# Nanobody variants against an EthD family reductase

The target was an EthD family reductase from Actinomycetes.

Target sequence: MTVRTIALFSRRPGMSFAQFDDYWRETHAPLAAKVPGVVQYIQRHVVPQGDAGEPDNAFGIDGIAVLDYESAEAMEAGWASPDGQKALDDVPNFLGQHYVVVLEDYVVVPES

Starting nanobody, numbered sequentially along the chain: EVQLVESGGGLVQAGGSLRLSCVASGIDISFNRLAWYRQPPGNERDWVATIGNGRTFYADSVKGRFTVSRDNAKNTLYLQMNSLEPEDTATYYCWDFNNNIWGQGTLVTVSS

This is the structural model for those sequences.
Amino acid sequence: MTVRTIALFSRRPGMSFAQFDDYWRETHAPLAAKVPGVVQYIQRHVVPQGDAGEPDNAFGIDGIAVLDYESAEAMEAGWASPDGQKALDDVPNFLGQHYVVVLEDYVVVPES
Amino acid sequence: EVQLVESGGGLVQAGGSLRLSCVASGIDISFNRLAWYRQPPGNERDWVATIGNGRTFYADSVKGRFTVSRDNAKNTLYLQMNSLEPEDTATYYCWDFNNNIWGQGTLVTVSS
């Protein structure tokens, strides 16, 4: 049974949004891409608004990561692997608070 | 200082039961994804069980025999192990995925 997780997070205190966004795309993404057992990994980037180039949302969310795994065993093995550990060790360099939730989808309107 | 400390290991006869504890200090693990792993002598570390946001997952080899749980008031993760077999002999480690912190391990020996 496939497993889908979502991580919602804020940037590390002291980073501008632009610094966070660049680090996530250019530095962290290649580390996370090496984690075995991941079927799909999508970074969902908040679109900044206004002249300040900052997110405009009441919840203080800077980014969302959606990851699919082939099974719970694959998810656990992937993050416990050497490449998974490297990716996790990088997290404090760009994330502040983060929360990870296991999801189940209910499709109301399918893709056309 | 942030650490996870396992306890409750020991020598038990096949068919017996043990309860392992993993106490966190220096961090709050109440909402984190937590796991138990084990390393049999001379072998690689294997996933045992995971507890997250109201969800539990078990390796096939322990389903129906082991139960993972947590007590947030005590900042503690548990593993109840029933119907123990000699193949369950290993050093058991707890893992806090959110902070990427591993405990030092507790040895479980199951004699025939």
């Amino acid at each position: 049974m496939t497993v889908r997780t979502i991580a919602l997070f804020s940037r590390r205190p002291g980073m501008s949004f632009a610094q966070f966004d660049d680090y996530w795309r250019e530095t962290h993404a290649p580390l996370a891409a090496k984690v075995p057992g991941v079927v799909q990994y999508i970074q969902r980037h908040v679109v900044p608004q206004g002249d300040a180039g900052e997110p405009d949302n009441a919840f203080g969310i800077d980014g969302i990561a959606v990851l699919d795994y082939e099974s719970a065993e694959a998810m656990e093995a992937g993050w416990a692997s050497p490449d998974g550990q490297k990716a996790l060790d990088d997290v404090p360099n760009f994330l502040g608070q983060h929360y990870v939730v296991v999801l189940e989808d209910y499709v109301v309107v399918p893709e056309s | 200082e942030v650490q996870l400390v396992e306890s409750g290991g020991g020598l038990v006869q096949a068919g017996g039961s043990l309860r392992l504890s993993c106490v966190a200090s220096g961090i709050d693990i109440s909402f984190n994804r937590l796991a138990w792993y084990r390393q049999p002598p001379g072998n690689e570390r294997d996933w045992v069980a995971t507890i997250g946001n109201g969800r539990t997952f078990y390796a096939d080899s322990v389903k129906g025999r082991f139960t993972v749980s947590r007590d947030n008031a005590k900042n503690t993760l548990y593993l109840q192990m029933n119907s123990l077999e000699p193949e369950d002999t290993a050093t058991y480690y707890c893992w806090d995925f959110n902070n990427n912190i591993w405990g030092q391990g507790t040895l479980v020996t199951v004699s025939s």

All structures and outcomes reported here came from a structural model, and are plausible predictions that no experiment has checked.

## CDR3 and the target's helical face

The first variant carried N100D in the binder's CDR3. N100 had formed hydrogen bonds with target Q85 and D89 and rested against L88. By the score, the variant was far inferior to the starting design, which remained the incumbent. The model could no longer place the binder with confidence. Aspartate keeps the shape of asparagine but cannot donate a hydrogen bond, and its negative charge was probably repelled by target D89.

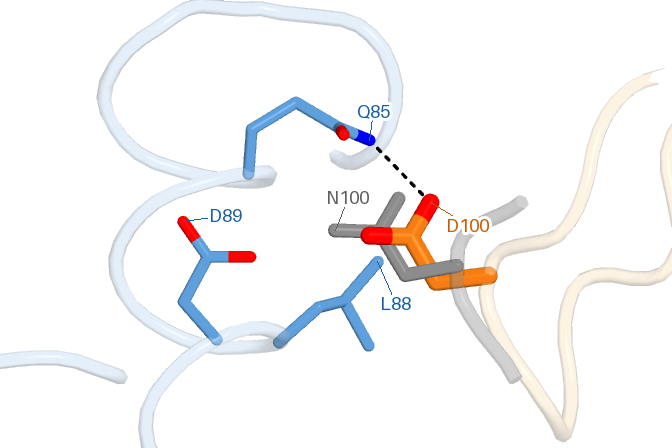
N100D beside target Q85, L88 and D89, with the old side chain in gray, the new one in orange and target residues in blue. In every panel, a dashed line is a polar contact in that particular model; only those that persist from model to model count as bonds in the text.

N100P replaced the same link to target Q85, L88 and D89 with proline. This variant was also far inferior, and no reliable arrangement of the complex emerged. Proline has no polar side-chain group and restricts the backbone, so it may have both removed the hydrogen bonds and distorted the loop.

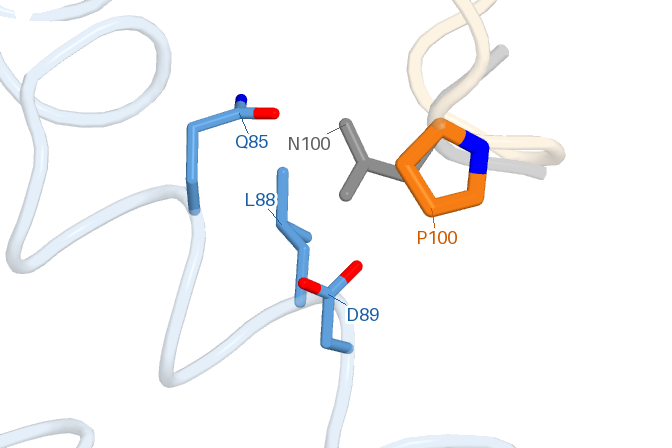
N100P, laid onto the earlier design's pose, with target Q85, L88 and D89.

F97N changed a CDR3 ring that had lain against target W79, L88 and V100. The score placed it far below the incumbent. The binder's position again became uncertain, probably because a small polar amide could not cover this hydrophobic patch as phenylalanine had.

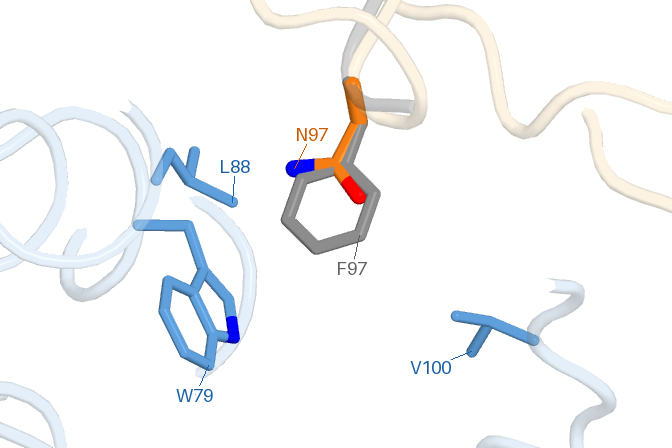
F97N with target W79, L88 and V100.

## CDR1 and CDR2 between helix and strand

In CDR2, N53V removed an asparagine that touched target V101 and hydrogen-bonded to the backbone of V102. The variant was comparable to the incumbent and was not kept. Valine made no lasting contact with the target, which suggested that the asparagine's interactions had contributed little.

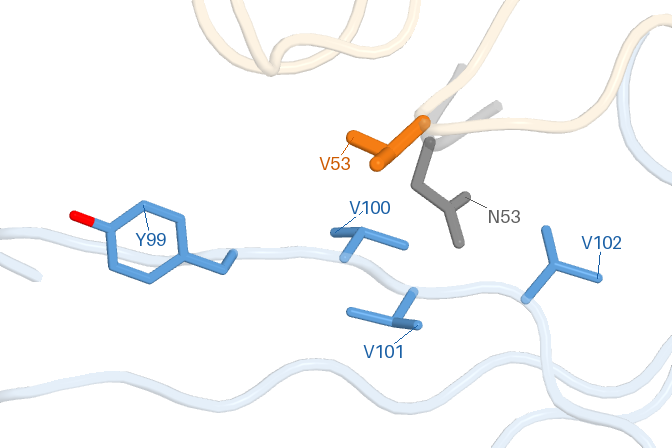
N53V with target Y99, V100, V101 and V102.

A35V enlarged a CDR1 residue that had only grazed target E76. It was superior by the score and became the incumbent. The valine sat against E76, and its extra methyl groups probably filled space beside that side chain. Nearby, binder Y37 exchanged its hydrogen bond to the E76 side chain for a packing contact and gained a hydrogen bond to the backbone of target A77. Binder W95 lost contact with target L88.

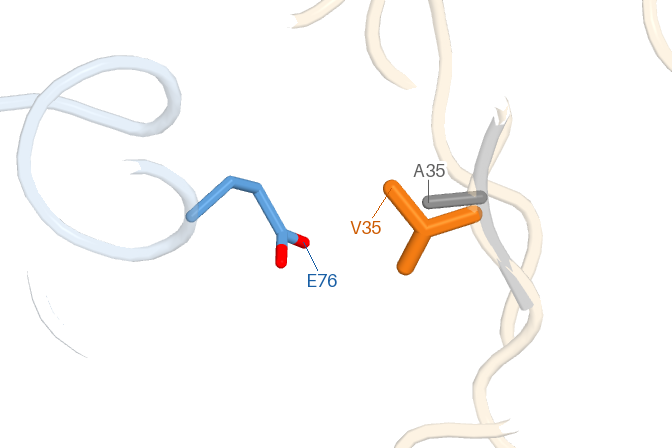
A35V with target E76.

G52I added a side chain at a CDR2 position that had no consistent contact with the target. The result was superior to the incumbent, and the change was carried forward with A35V. Isoleucine lay along target V100, V101 and V102, a hydrophobic stretch of strand that likely suited its branched, nonpolar shape. Binder N53 now reached target Y99 and hydrogen-bonded to the backbone of V100, while binder W95 regained target L88.

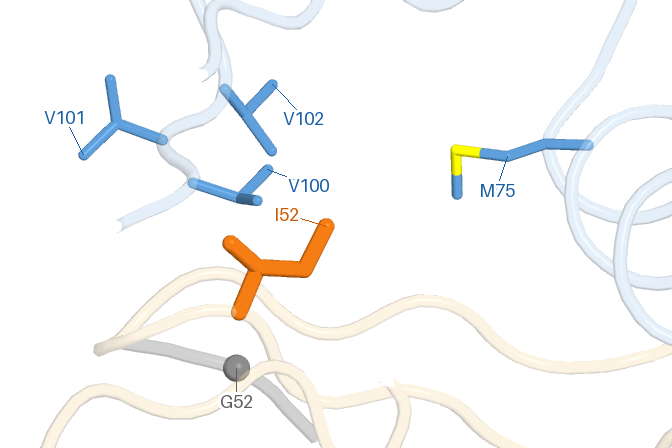
G52I with target M75, V100, V101 and V102.

F57G removed a CDR2 ring that spanned target V3, A72 and V102. This variant proved far inferior by the score. Glycine did not engage the target, and binder I52 lost its contact with target V101. The ring had apparently covered a nonpolar surface shared by a helix and two strands, and may also have supported the neighbouring isoleucine.

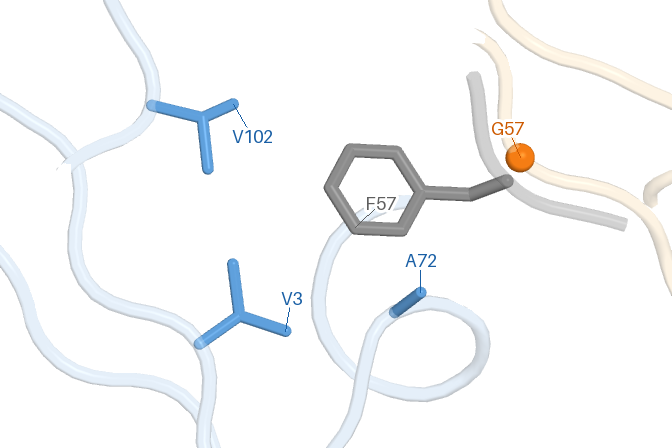
F57G with target V3, A72 and V102.

## CDR3 around target L88

W95M changed a CDR3 tryptophan that had pressed against target W79, A80 and L88. The variant was inferior to the incumbent. Methionine only brushed target Q85 and L88, and two other contacts disappeared, those of binder I52 with target V101 and binder W102 with target A80. Hydrophobicity alone seemed insufficient here, since a thin, flexible chain offers less surface than a broad, rigid indole.

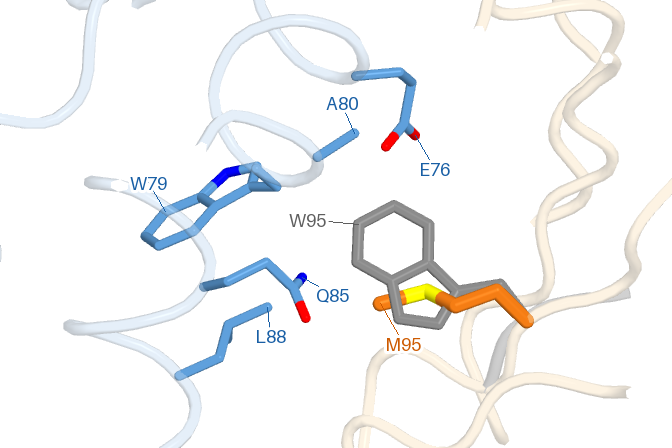
W95M with target E76, W79, A80, Q85 and L88.

N100S shortened the binder residue that still hydrogen-bonded to target Q85 and D89 and touched L88. By the score it was far inferior. Serine held no stable contact, and binder Y37, N53 and W95 lost their packing against target E76, Y99 and A80, respectively. A hydroxyl can donate a hydrogen bond, but this one was probably too close to the backbone to reach. Together with the aspartate and proline results, this suggested a need for both the length and the neutral amide of asparagine.

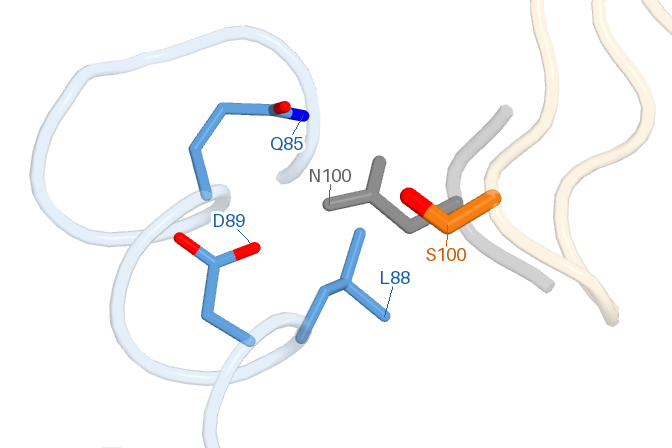
N100S with target Q85, L88 and D89.

## CDR2 along the target's strand

N53A trimmed an asparagine that, in the incumbent, touched and hydrogen-bonded to target Y99 and also bonded to the backbone of V100. The score did not separate the variant from the incumbent, which was retained. Alanine made only faint contact with target V100 and V101. The lost hydrogen bonds may have been worth little more than those the same groups could form with water.

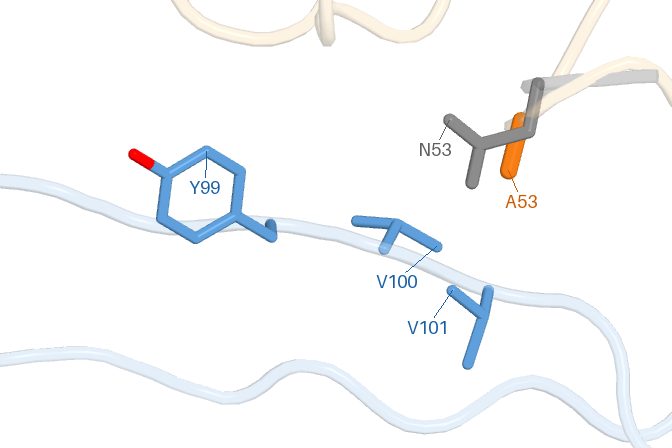
N53A with target Y99, V100 and V101.

R55K exchanged one long, basic CDR2 side chain for another where arginine had leaned on target V102. The two designs were about equivalent, and arginine stayed. Lysine kept the V102 contact, which probably depended on the aliphatic stem that both residues share.

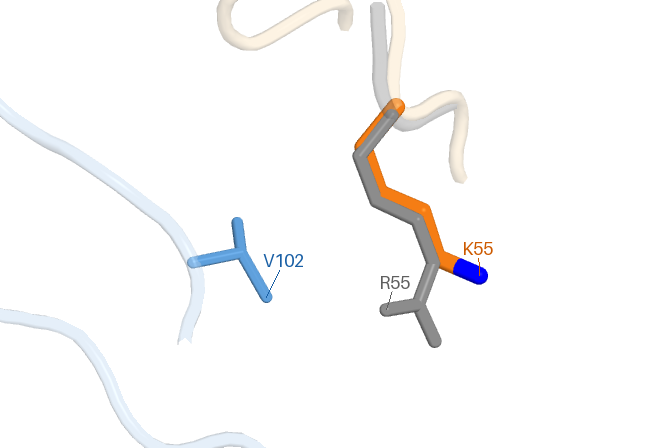
R55K with target V102.

I52F put an aromatic ring in place of the isoleucine lying along target V100, V101 and V102. It was inferior by the score. Phenylalanine touched the same three valines, but binder N53 shifted from target Y99 toward V101 and the backbone of V102, and binder F31 also lost Y99. The larger ring may have displaced the surrounding loops. Given the earlier result with glycine, the site appeared to suit a hydrophobic side chain of intermediate size.

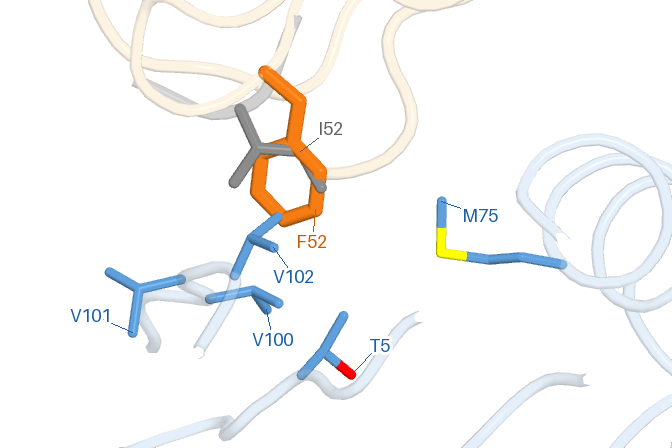
I52F with target T5, M75, V100, V101 and V102.

N53W introduced a bulky residue where asparagine contacted target Y99 and the backbone of V100. The variant was on a par with the incumbent and was set aside. Despite its size, tryptophan found no regular partner on the target, so this position probably had room to point into solvent.

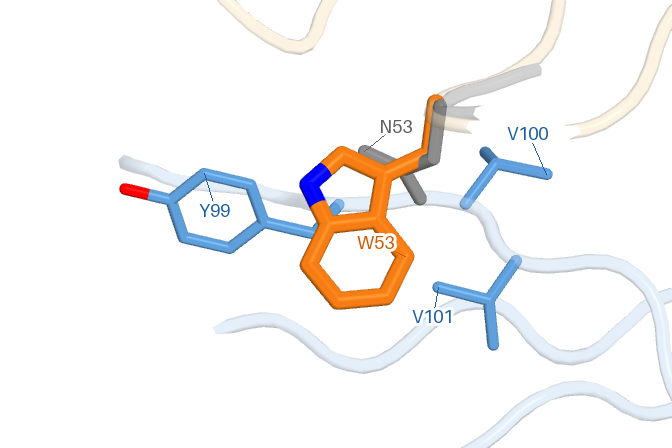
N53W with target Y99, V100 and V101.

## The surroundings of target E76 and V102

R33W changed a CDR1 arginine that touched target M75 and formed a salt bridge with E76. The score ranked it superior, and it joined A35V and G52I in the incumbent. Tryptophan contacted target M75, E76, W79 and V100 and hydrogen-bonded to E76, although binder I52 lost target V101. The indole likely covered more nonpolar surface than arginine had, while its ring NH still offered the glutamate a polar partner.

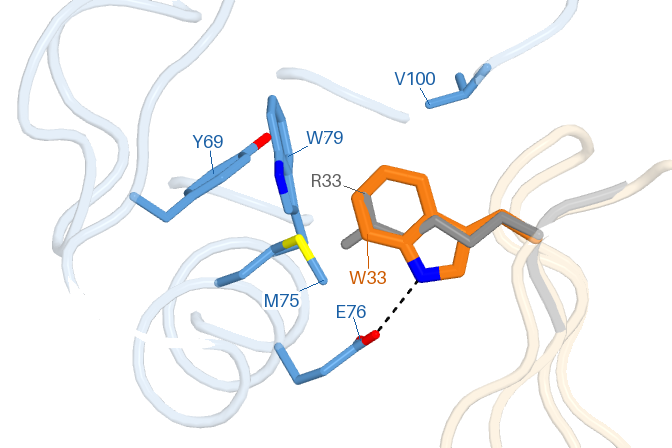
R33W with target Y69, M75, E76, W79 and V100.

N53S altered a binder residue whose remaining interaction was a hydrogen bond to the backbone of target V100. The outcome was essentially unchanged, and the variant was not adopted. Serine came only marginally into contact with target V100 and V101. As with valine, alanine and tryptophan, the identity of this side chain seemed to matter little.

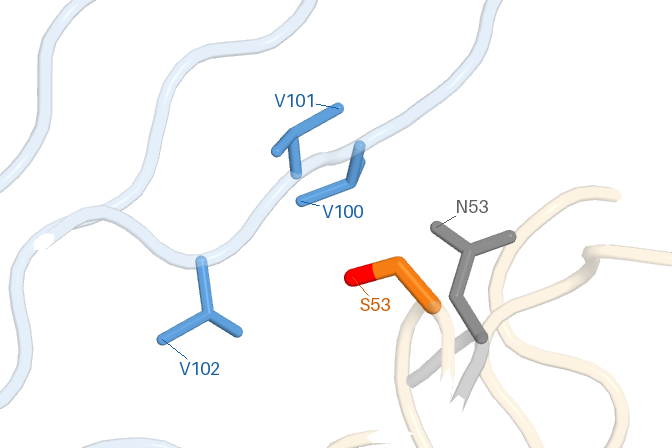
N53S with target V100, V101 and V102.

T50R lengthened a CDR2 threonine that sat against target E76 and hydrogen-bonded to it. This variant was far inferior to the incumbent. The binder adopted a different pose, in which the arginine touched target Q85 and L88, hydrogen-bonded to Q85 and formed a salt bridge with D89. Although its charge complemented E76, arginine was probably too long for the space that threonine had occupied, and the new contacts did not make up for the lost arrangement.

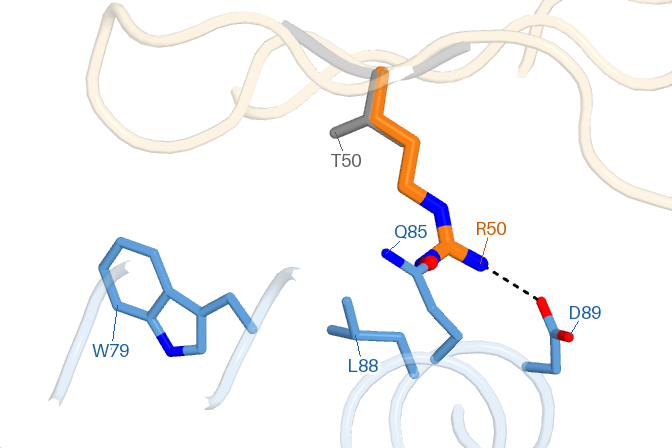
T50R, with the old binder laid onto the new pose, beside target W79, Q85, L88 and D89.

F57H placed a smaller, more polar ring where phenylalanine covered target V3, A72 and V102. By the score it was inferior. Histidine retained A72 but reached neither valine. The loss was milder than that seen with glycine in an earlier incumbent, consistent with a site that rewarded greater nonpolar coverage.

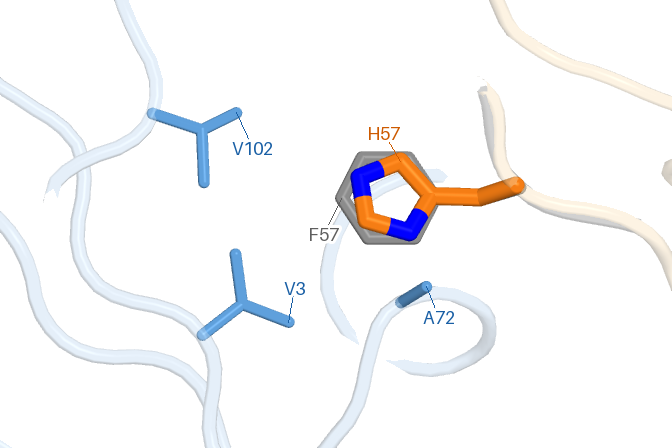
F57H with target V3, A72 and V102.

## CDR1 at target Y99

F31L replaced a CDR1 ring that rested on target Y99. The variant was roughly level with the incumbent and was not taken forward. Leucine kept the contact, suggesting that an aromatic ring was not required.

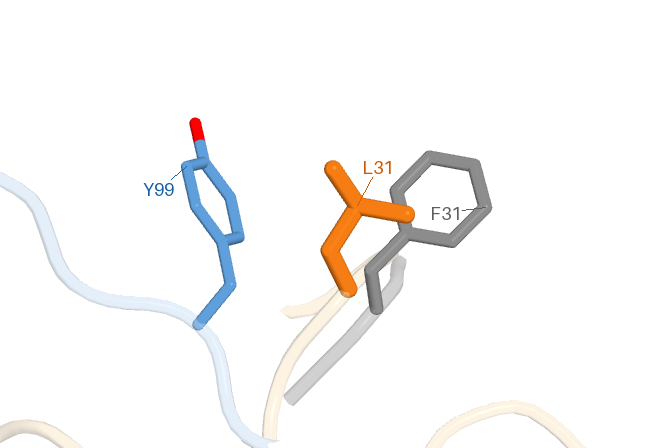
F31L with target Y99.

F31H substituted histidine for the same phenylalanine against target Y99. It too was neither superior nor inferior by the score, and the incumbent stood. Histidine also touched Y99, so this contact appeared tolerant of both shape and polarity.

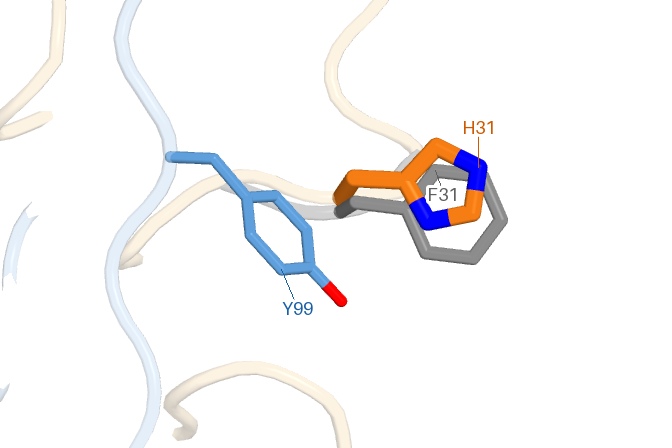
F31H with target Y99.

## The resulting design and the target's preferences

The best design carried R33W/A35V/G52I. It was far superior to the starting nanobody by the score, and its interface was modelled with confidence.

Final sequence: EVQLVESGGGLVQAGGSLRLSCVASGIDISFNWLVWYRQPPGNERDWVATIINGRTFYADSVKGRFTVSRDNAKNTLYLQMNSLEPEDTATYYCWDFNNNIWGQGTLVTVSS

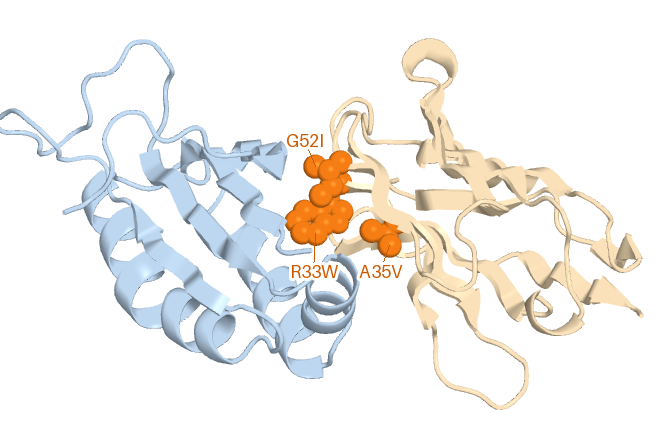
The whole final complex, with the target in pale blue, the binder in pale orange and the side chains that differ from the start as orange spheres.

The predictions favored broad hydrophobic coverage of the target's helices and the adjoining strand. Large aromatic side chains were preferred at binder W95 and F97 against target W79 and L88, at W33 over target M75, W79 and V100, and at F57 across target V3, A72 and V102. Compact branched residues suited the remaining gaps, with binder V35 beside target E76 and I52 on the strand at V102. Framework residues Y37, W47 and W102 of the binder also contacted the helices, but were not varied.

At the target's acidic residues, the predictions favored neutral hydrogen-bond donors that fitted the available space: binder N100 for target Q85 and D89, and binder T50 and W33 for target E76. They disfavored an acid, proline or a shorter side chain at binder position 100, arginine at 50, glycine or phenylalanine at 52, and smaller or more polar replacements for the rings at 57, 95 and 97. Binder positions 31, 53 and 55 tolerated every change tried, with no clear predicted gain.